# Designing a minibinder for a bacterial DUF4160 domain-containing protein

Target, a DUF4160 domain-containing protein from Bacteria: MPTVLRKNGFRFHFYFADEFEPPHIHVEKGGNGCKFWLQPIGLSRNEGFKQHELNKIYHIIEENHGQLLAAWRTRFGHL

Starting binder: SIYYDFDEEEKELVKQFLKTLRKLQPAAYKRMIALLRKYRGNRKKVREIALKFAKGHLEWLRNVRGMIPLTKDQQEMKEVLEKMIKVLEERLKQ

Every structure here was predicted, and every verdict on binding was computed from those structures rather than measured.

Variant 1. The predicted outcome of E59Q for engagement of the target was a loss. In the starting design, the first baseline, E59 on the binder's third helix formed a salt bridge with target K35, hydrogen-bonded to S44 and packed on W37, despite lying near the negatively charged E21. Glutamine keeps the shape but drops the charge, which may have weakened that hold. The variant had no reliable bound pose, so its contacts could not be read.

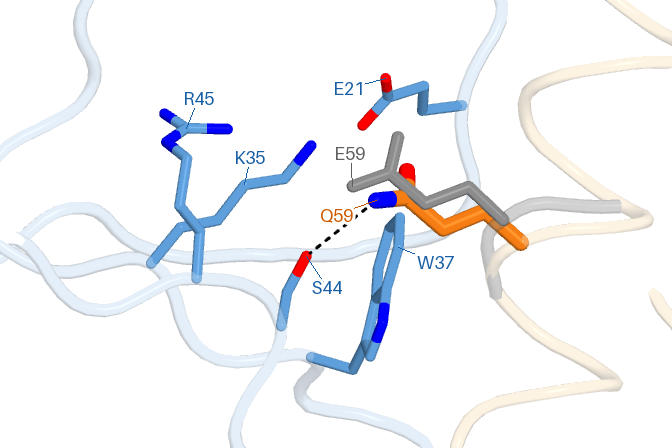
Binder change E59Q beside target E21, K35, W37, S44 and R45, with the old side chain gray, the new one orange and target residues blue. Throughout, dashed lines are the polar contacts of just the one model drawn; only those that persist from model to model count as bonds in the text.

Variant 2. Between the baseline and S1D+T20F, the better predicted binder was the baseline. Neither S1, at the binder's N-terminus, nor T20, in its first helix, had steady contact with the target, yet the variant could not be placed with confidence. The contacts did not explain this.

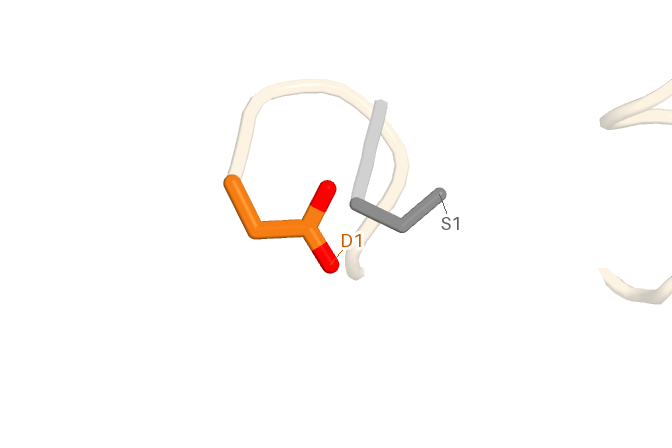
S1D, with no target residue near enough to draw.

Variant 3. With E59Y, the predicted verdict for binding was essentially no change. Tyrosine gave up the salt bridge to target K35 and the hydrogen bond to S44, and packed on E21 and W37. Elsewhere, binder Q25 and H57 gained hydrogen bonds to the target backbone and L35 reached target L79, while binder W60 lost its backbone hydrogen bond and V64 left target P40. The salt bridge was therefore replaceable, perhaps because an aromatic ring offered compensating packing that glutamine could not.

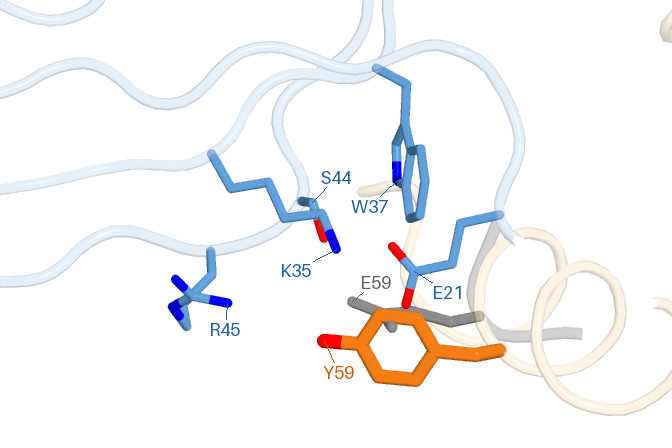
E59Y among target E21, K35, W37, S44 and R45.

Variant 4. Against the target, A34V+W60F made for a worse predicted binder, with no dependable pose. A34, in the binder's second helix, had no steady target contact. W60, in the third, packed on target P22 and W37 and hydrogen-bonded to the backbone of Q39. Phenylalanine is smaller and lacks tryptophan's ring NH, a plausible cause, although the valine may have contributed.

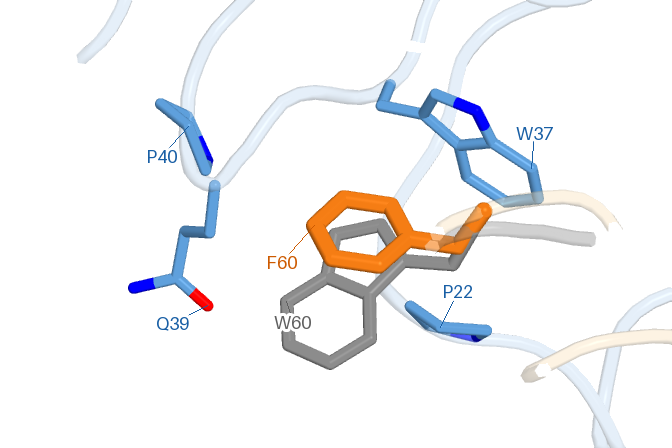
W60F with target P22, W37, Q39 and P40.

Variant 5. L35P+F53Q made predicted binding much weaker and left the pose uncertain. Binder L35 and F53, from the second and third helices, had both packed on F20, an aromatic residue in a target loop. Proline tends to break a helix, and glutamine replaces a nonpolar ring with a polar amide. Either could have spoiled the seat for F20.

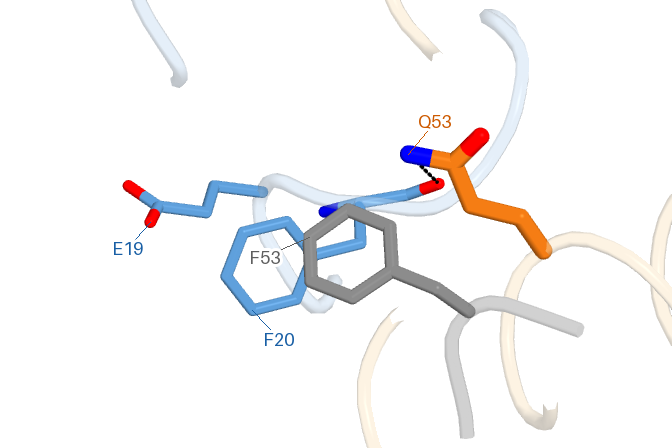
F53Q next to target E19 and F20.

Variant 6. The predicted outcome of L35K was about the same engagement of the target. The binder's new lysine still packed on target F20, presumably through its hydrocarbon stem, and added packing and a salt bridge with E19. Binder H57 also gained a hydrogen bond to the F20 backbone. These additions brought no clear benefit, possibly because an exposed salt bridge gains little over leaving both charges in water.

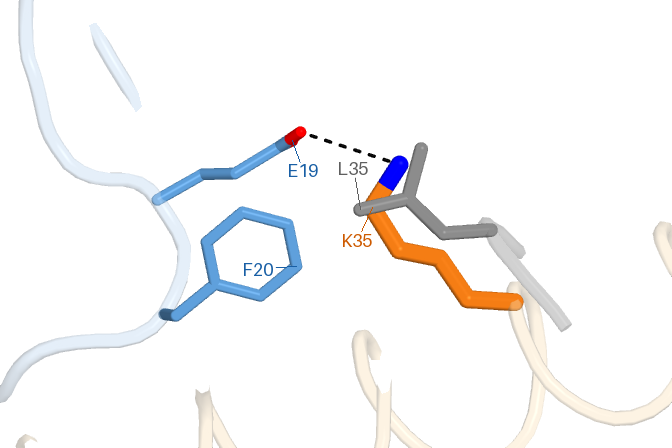
L35K alongside target E19 and F20.

Variant 7. Of the baseline and H57Y, the baseline was by far the better predicted binder. H57, on the binder's third helix, had packed against target E21 and P22, and in variants 3 and 6 it also hydrogen-bonded to the F20 backbone. No trustworthy pose emerged with tyrosine. This single change suggested that the loop accommodates histidine's compact, polar ring much better than a longer one.

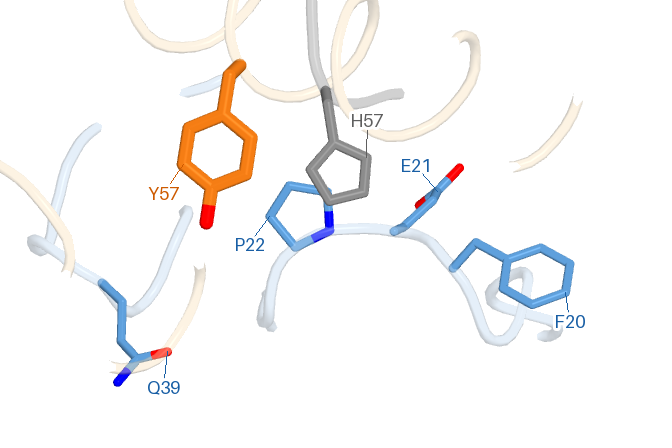
H57Y with target F20, E21, P22 and Q39.

Variant 8. When L35R+F53W was introduced, the predicted verdict was severe impairment, and the binder's placement became unreliable. Both replaced residues had packed on target F20. Since binder position 35 had tolerated lysine, suspicion fell more on the bulky tryptophan at 53. Arginine is not lysine, however, and neither change was tested alone.

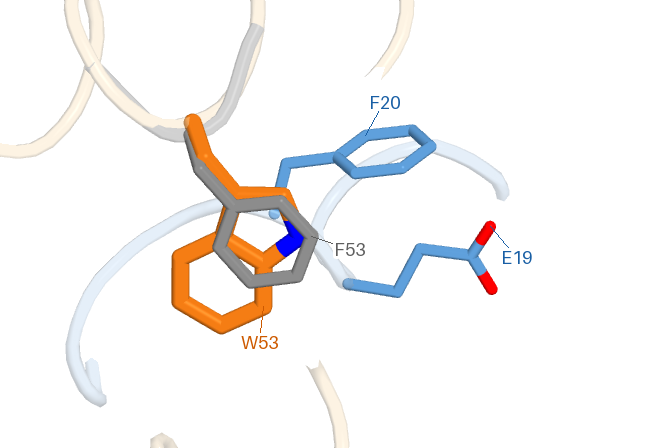
F53W near target E19 and F20, with the variant laid onto the earlier design's pose.

Variant 9. I49H+F53N made for a far worse predicted binder, without a credible pose. On the binder's third helix, I49 had only grazed target F20, whereas F53 had packed against it. Both replacements were more polar and probably made a poorer surface for an aromatic ring. Variants 5, 8 and 9 together pointed to F53 as important, though each carried a second change.

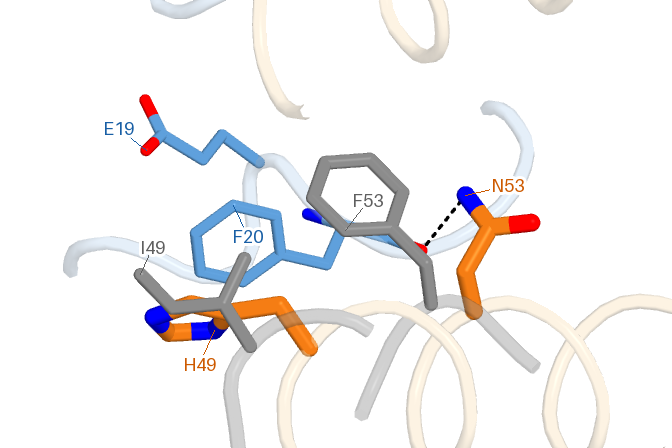
I49H and F53N beside target E19 and F20.

Variant 10. R31L+E59D made predicted binding much weaker, and the complex could not be modelled confidently. R31, in the binder's second helix, had formed a salt bridge with target E19 and packed on E19 and L79. Leucine cannot supply that charge. Aspartate at 59 kept its charge but was shorter, and may have fallen short of target K35 and S44. The two effects could not be separated.

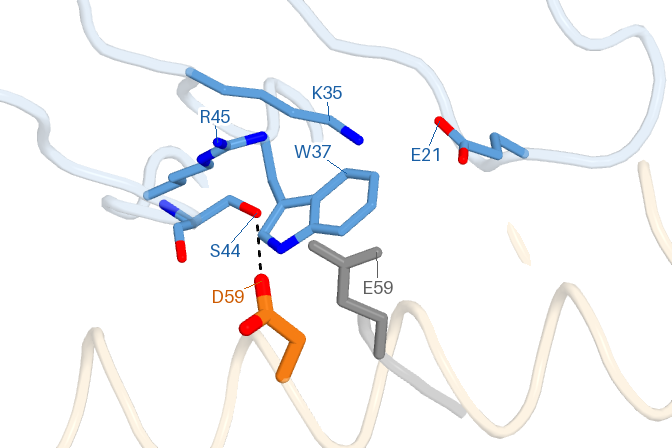
E59D amid target E21, K35, W37, S44 and R45.

Variant 11. The predicted outcome of N63D for engagement of the target was a large improvement. N63, on the binder's third helix, had merely packed on target S44. Aspartate hydrogen-bonded to both W37 and S44, which lie in target strands, and packed on both. Binder H57 also gained the hydrogen bond to the F20 backbone, and M67 gained packing on target G42. Aspartate is nearly the size of asparagine, but both its side-chain oxygens accept hydrogen bonds, which probably suited donors such as the tryptophan NH and serine hydroxyl. This variant became the baseline.

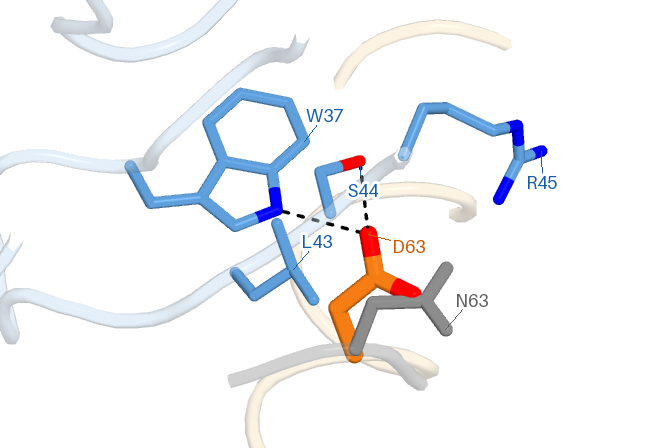
N63D with target W37, L43, S44 and R45.

Variant 12. Between the new baseline and A34S+D63E, the much better predicted binder was the baseline. Glutamate retained the hydrogen bonds and packing with target W37 and S44, and binder S34 packed on target L79, which alanine had only brushed. The contacts thus did not account for the drop. The longer acid may have been strained in making the same bonds, or serine may have destabilized the second helix.

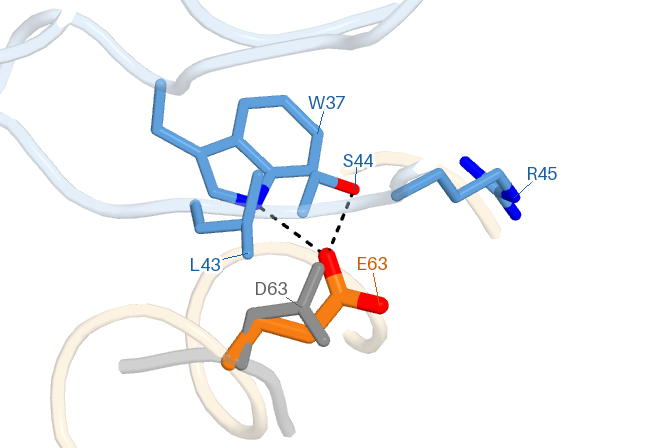
D63E with target W37, L43, S44 and R45.

Variant 13. With I68Q+K78M, the predicted verdict for binding was improvement. Position 68, in a binder loop after the third helix, touched target P40 only lightly as either isoleucine or glutamine. Position 78, in the fourth helix, had no steady target contact before or after. Any benefit was presumably indirect, perhaps through the binder's own fold, and could not be assigned to either change. Both joined N63D in the baseline.

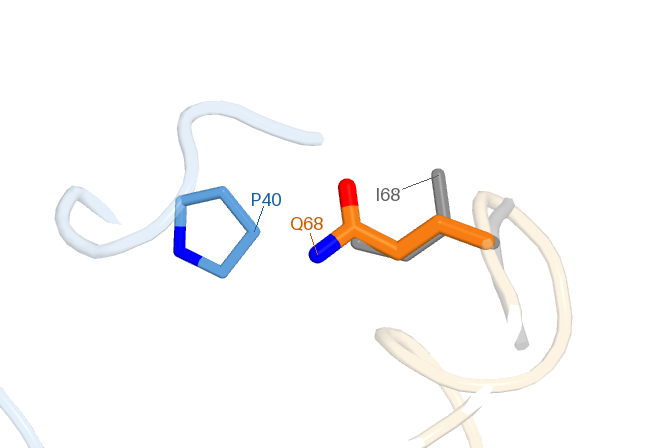
I68Q near target P40.

Variant 14. L35K, made on this updated baseline, gave a binder predicted to be about as good. Leucine by now had little contact with target F20, whereas lysine packed on it and formed a salt bridge with E19. Binder R31 meanwhile traded its own salt bridge with E19 for a hydrogen bond to that residue's backbone. One positive side chain seemed simply to have taken over from another, and L35 stayed.

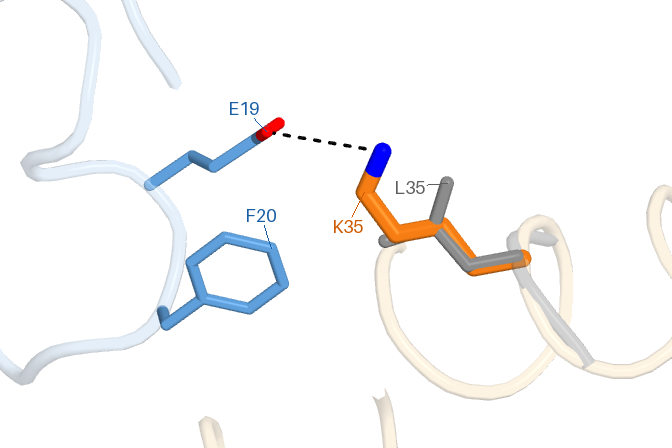
L35K beside target E19 and F20.

Variant 15. E59I+D63Y made predicted binding far weaker, with no convincing pose. The two binder acids, a helical turn apart, had both packed on target W37 and hydrogen-bonded to S44, with E59 also pairing with target K35 and D63 bonding to W37. Isoleucine has no polar side-chain group, and tyrosine is much larger than aspartate. Losing both acids probably dismantled this network.

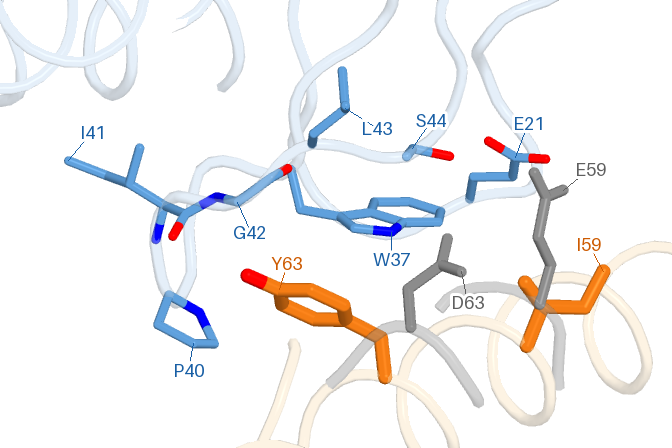
E59I and D63Y with target E21, W37, P40, I41, G42, L43 and S44.

Variant 16. The predicted outcome of E59D+W60V was a heavy loss of engagement, and the pose was again doubtful. Valine could hardly cover target P22 and W37 as binder W60 had, and its side chain cannot hydrogen-bond to the Q39 backbone. The shorter acid at 59 may have added to the damage. The result agreed with variants 4 and 10 without isolating either position.

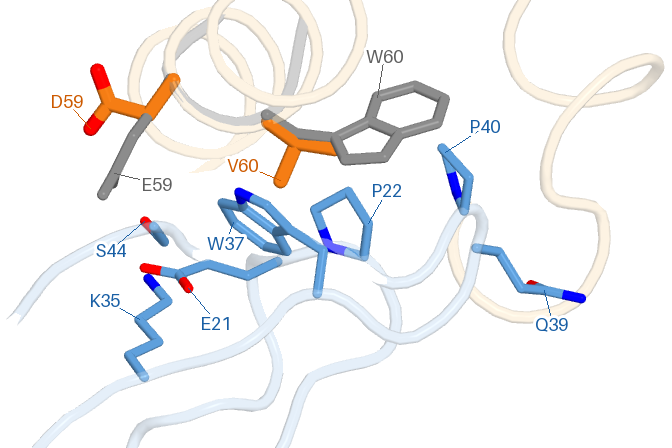
E59D and W60V with target E21, P22, K35, W37, Q39, P40 and S44, the variant laid onto the earlier design's pose.

Variant 17. Of the baseline and Y29M, neither was clearly the better predicted binder. Position 29, in the binder's second helix, made no steady target contact as tyrosine or methionine, consistent with its tolerance of the swap. Binder R31 gained a hydrogen bond to the backbone of target E19, without evident benefit. The baseline kept Y29.

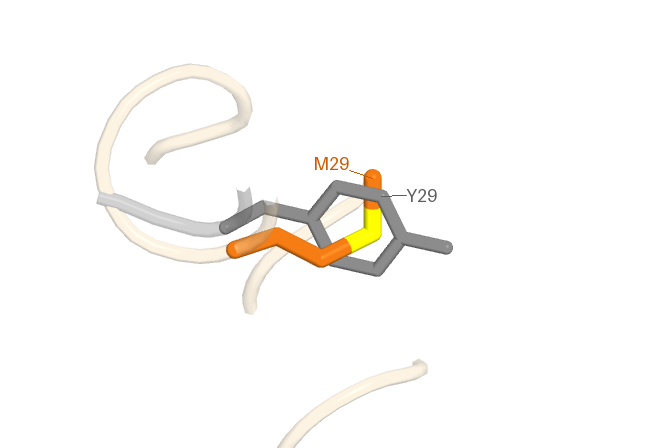
Y29M, with no target residue close enough to draw.

The best design overall carried N63D+I68Q+K78M. It had a confidently modelled interface and was predicted to bind far better than the starting design.

Final binder: SIYYDFDEEEKELVKQFLKTLRKLQPAAYKRMIALLRKYRGNRKKVREIALKFAKGHLEWLRDVRGMQPLTKDQQEMMEVLEKMIKVLEERLKQ

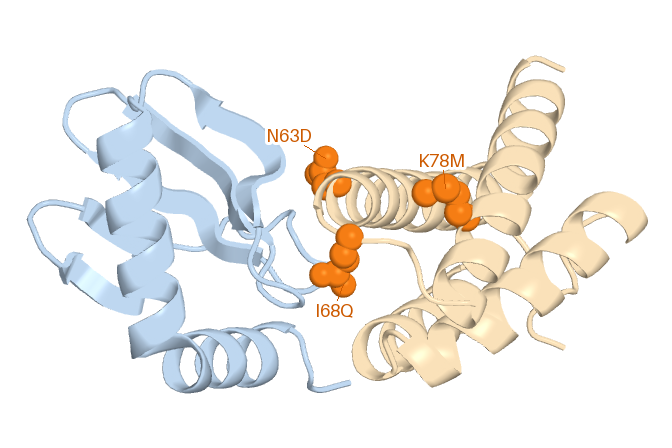
The whole final complex, with the target pale blue, the binder pale orange and the side chains that differ from the start as orange spheres.

The predictions favored a binder whose third helix spans the target's E19–P22 loop and the strands bearing K35, W37 and S44. The clearest preference was for aspartate at binder position 63, a short hydrogen-bond acceptor facing target W37 and S44. Position 59 suited glutamate, pairing with target K35, or tyrosine, packing on E21 and W37, but not glutamine. Against the target loop, the favored binder residues were histidine at 57 and, on evidence from paired changes, phenylalanine at 53 and tryptophan at 60.

Around this core, binder R31 paired with target E19, while Q25 packed on P22, K52 on F20, and V64 and M67 on P40. Of these, only R31 was ever changed, and never alone. Binder Q68 and M78 were favored as a pair, for reasons the contacts did not reveal.

The predictions argued against tyrosine at binder position 57 and, less directly, against replacing F53, shrinking W60, shortening E59, enlarging D63 or putting proline in the second helix. Adding a lysine near target E19 brought no predicted gain, so an extra contact was not in itself a sign of a better design.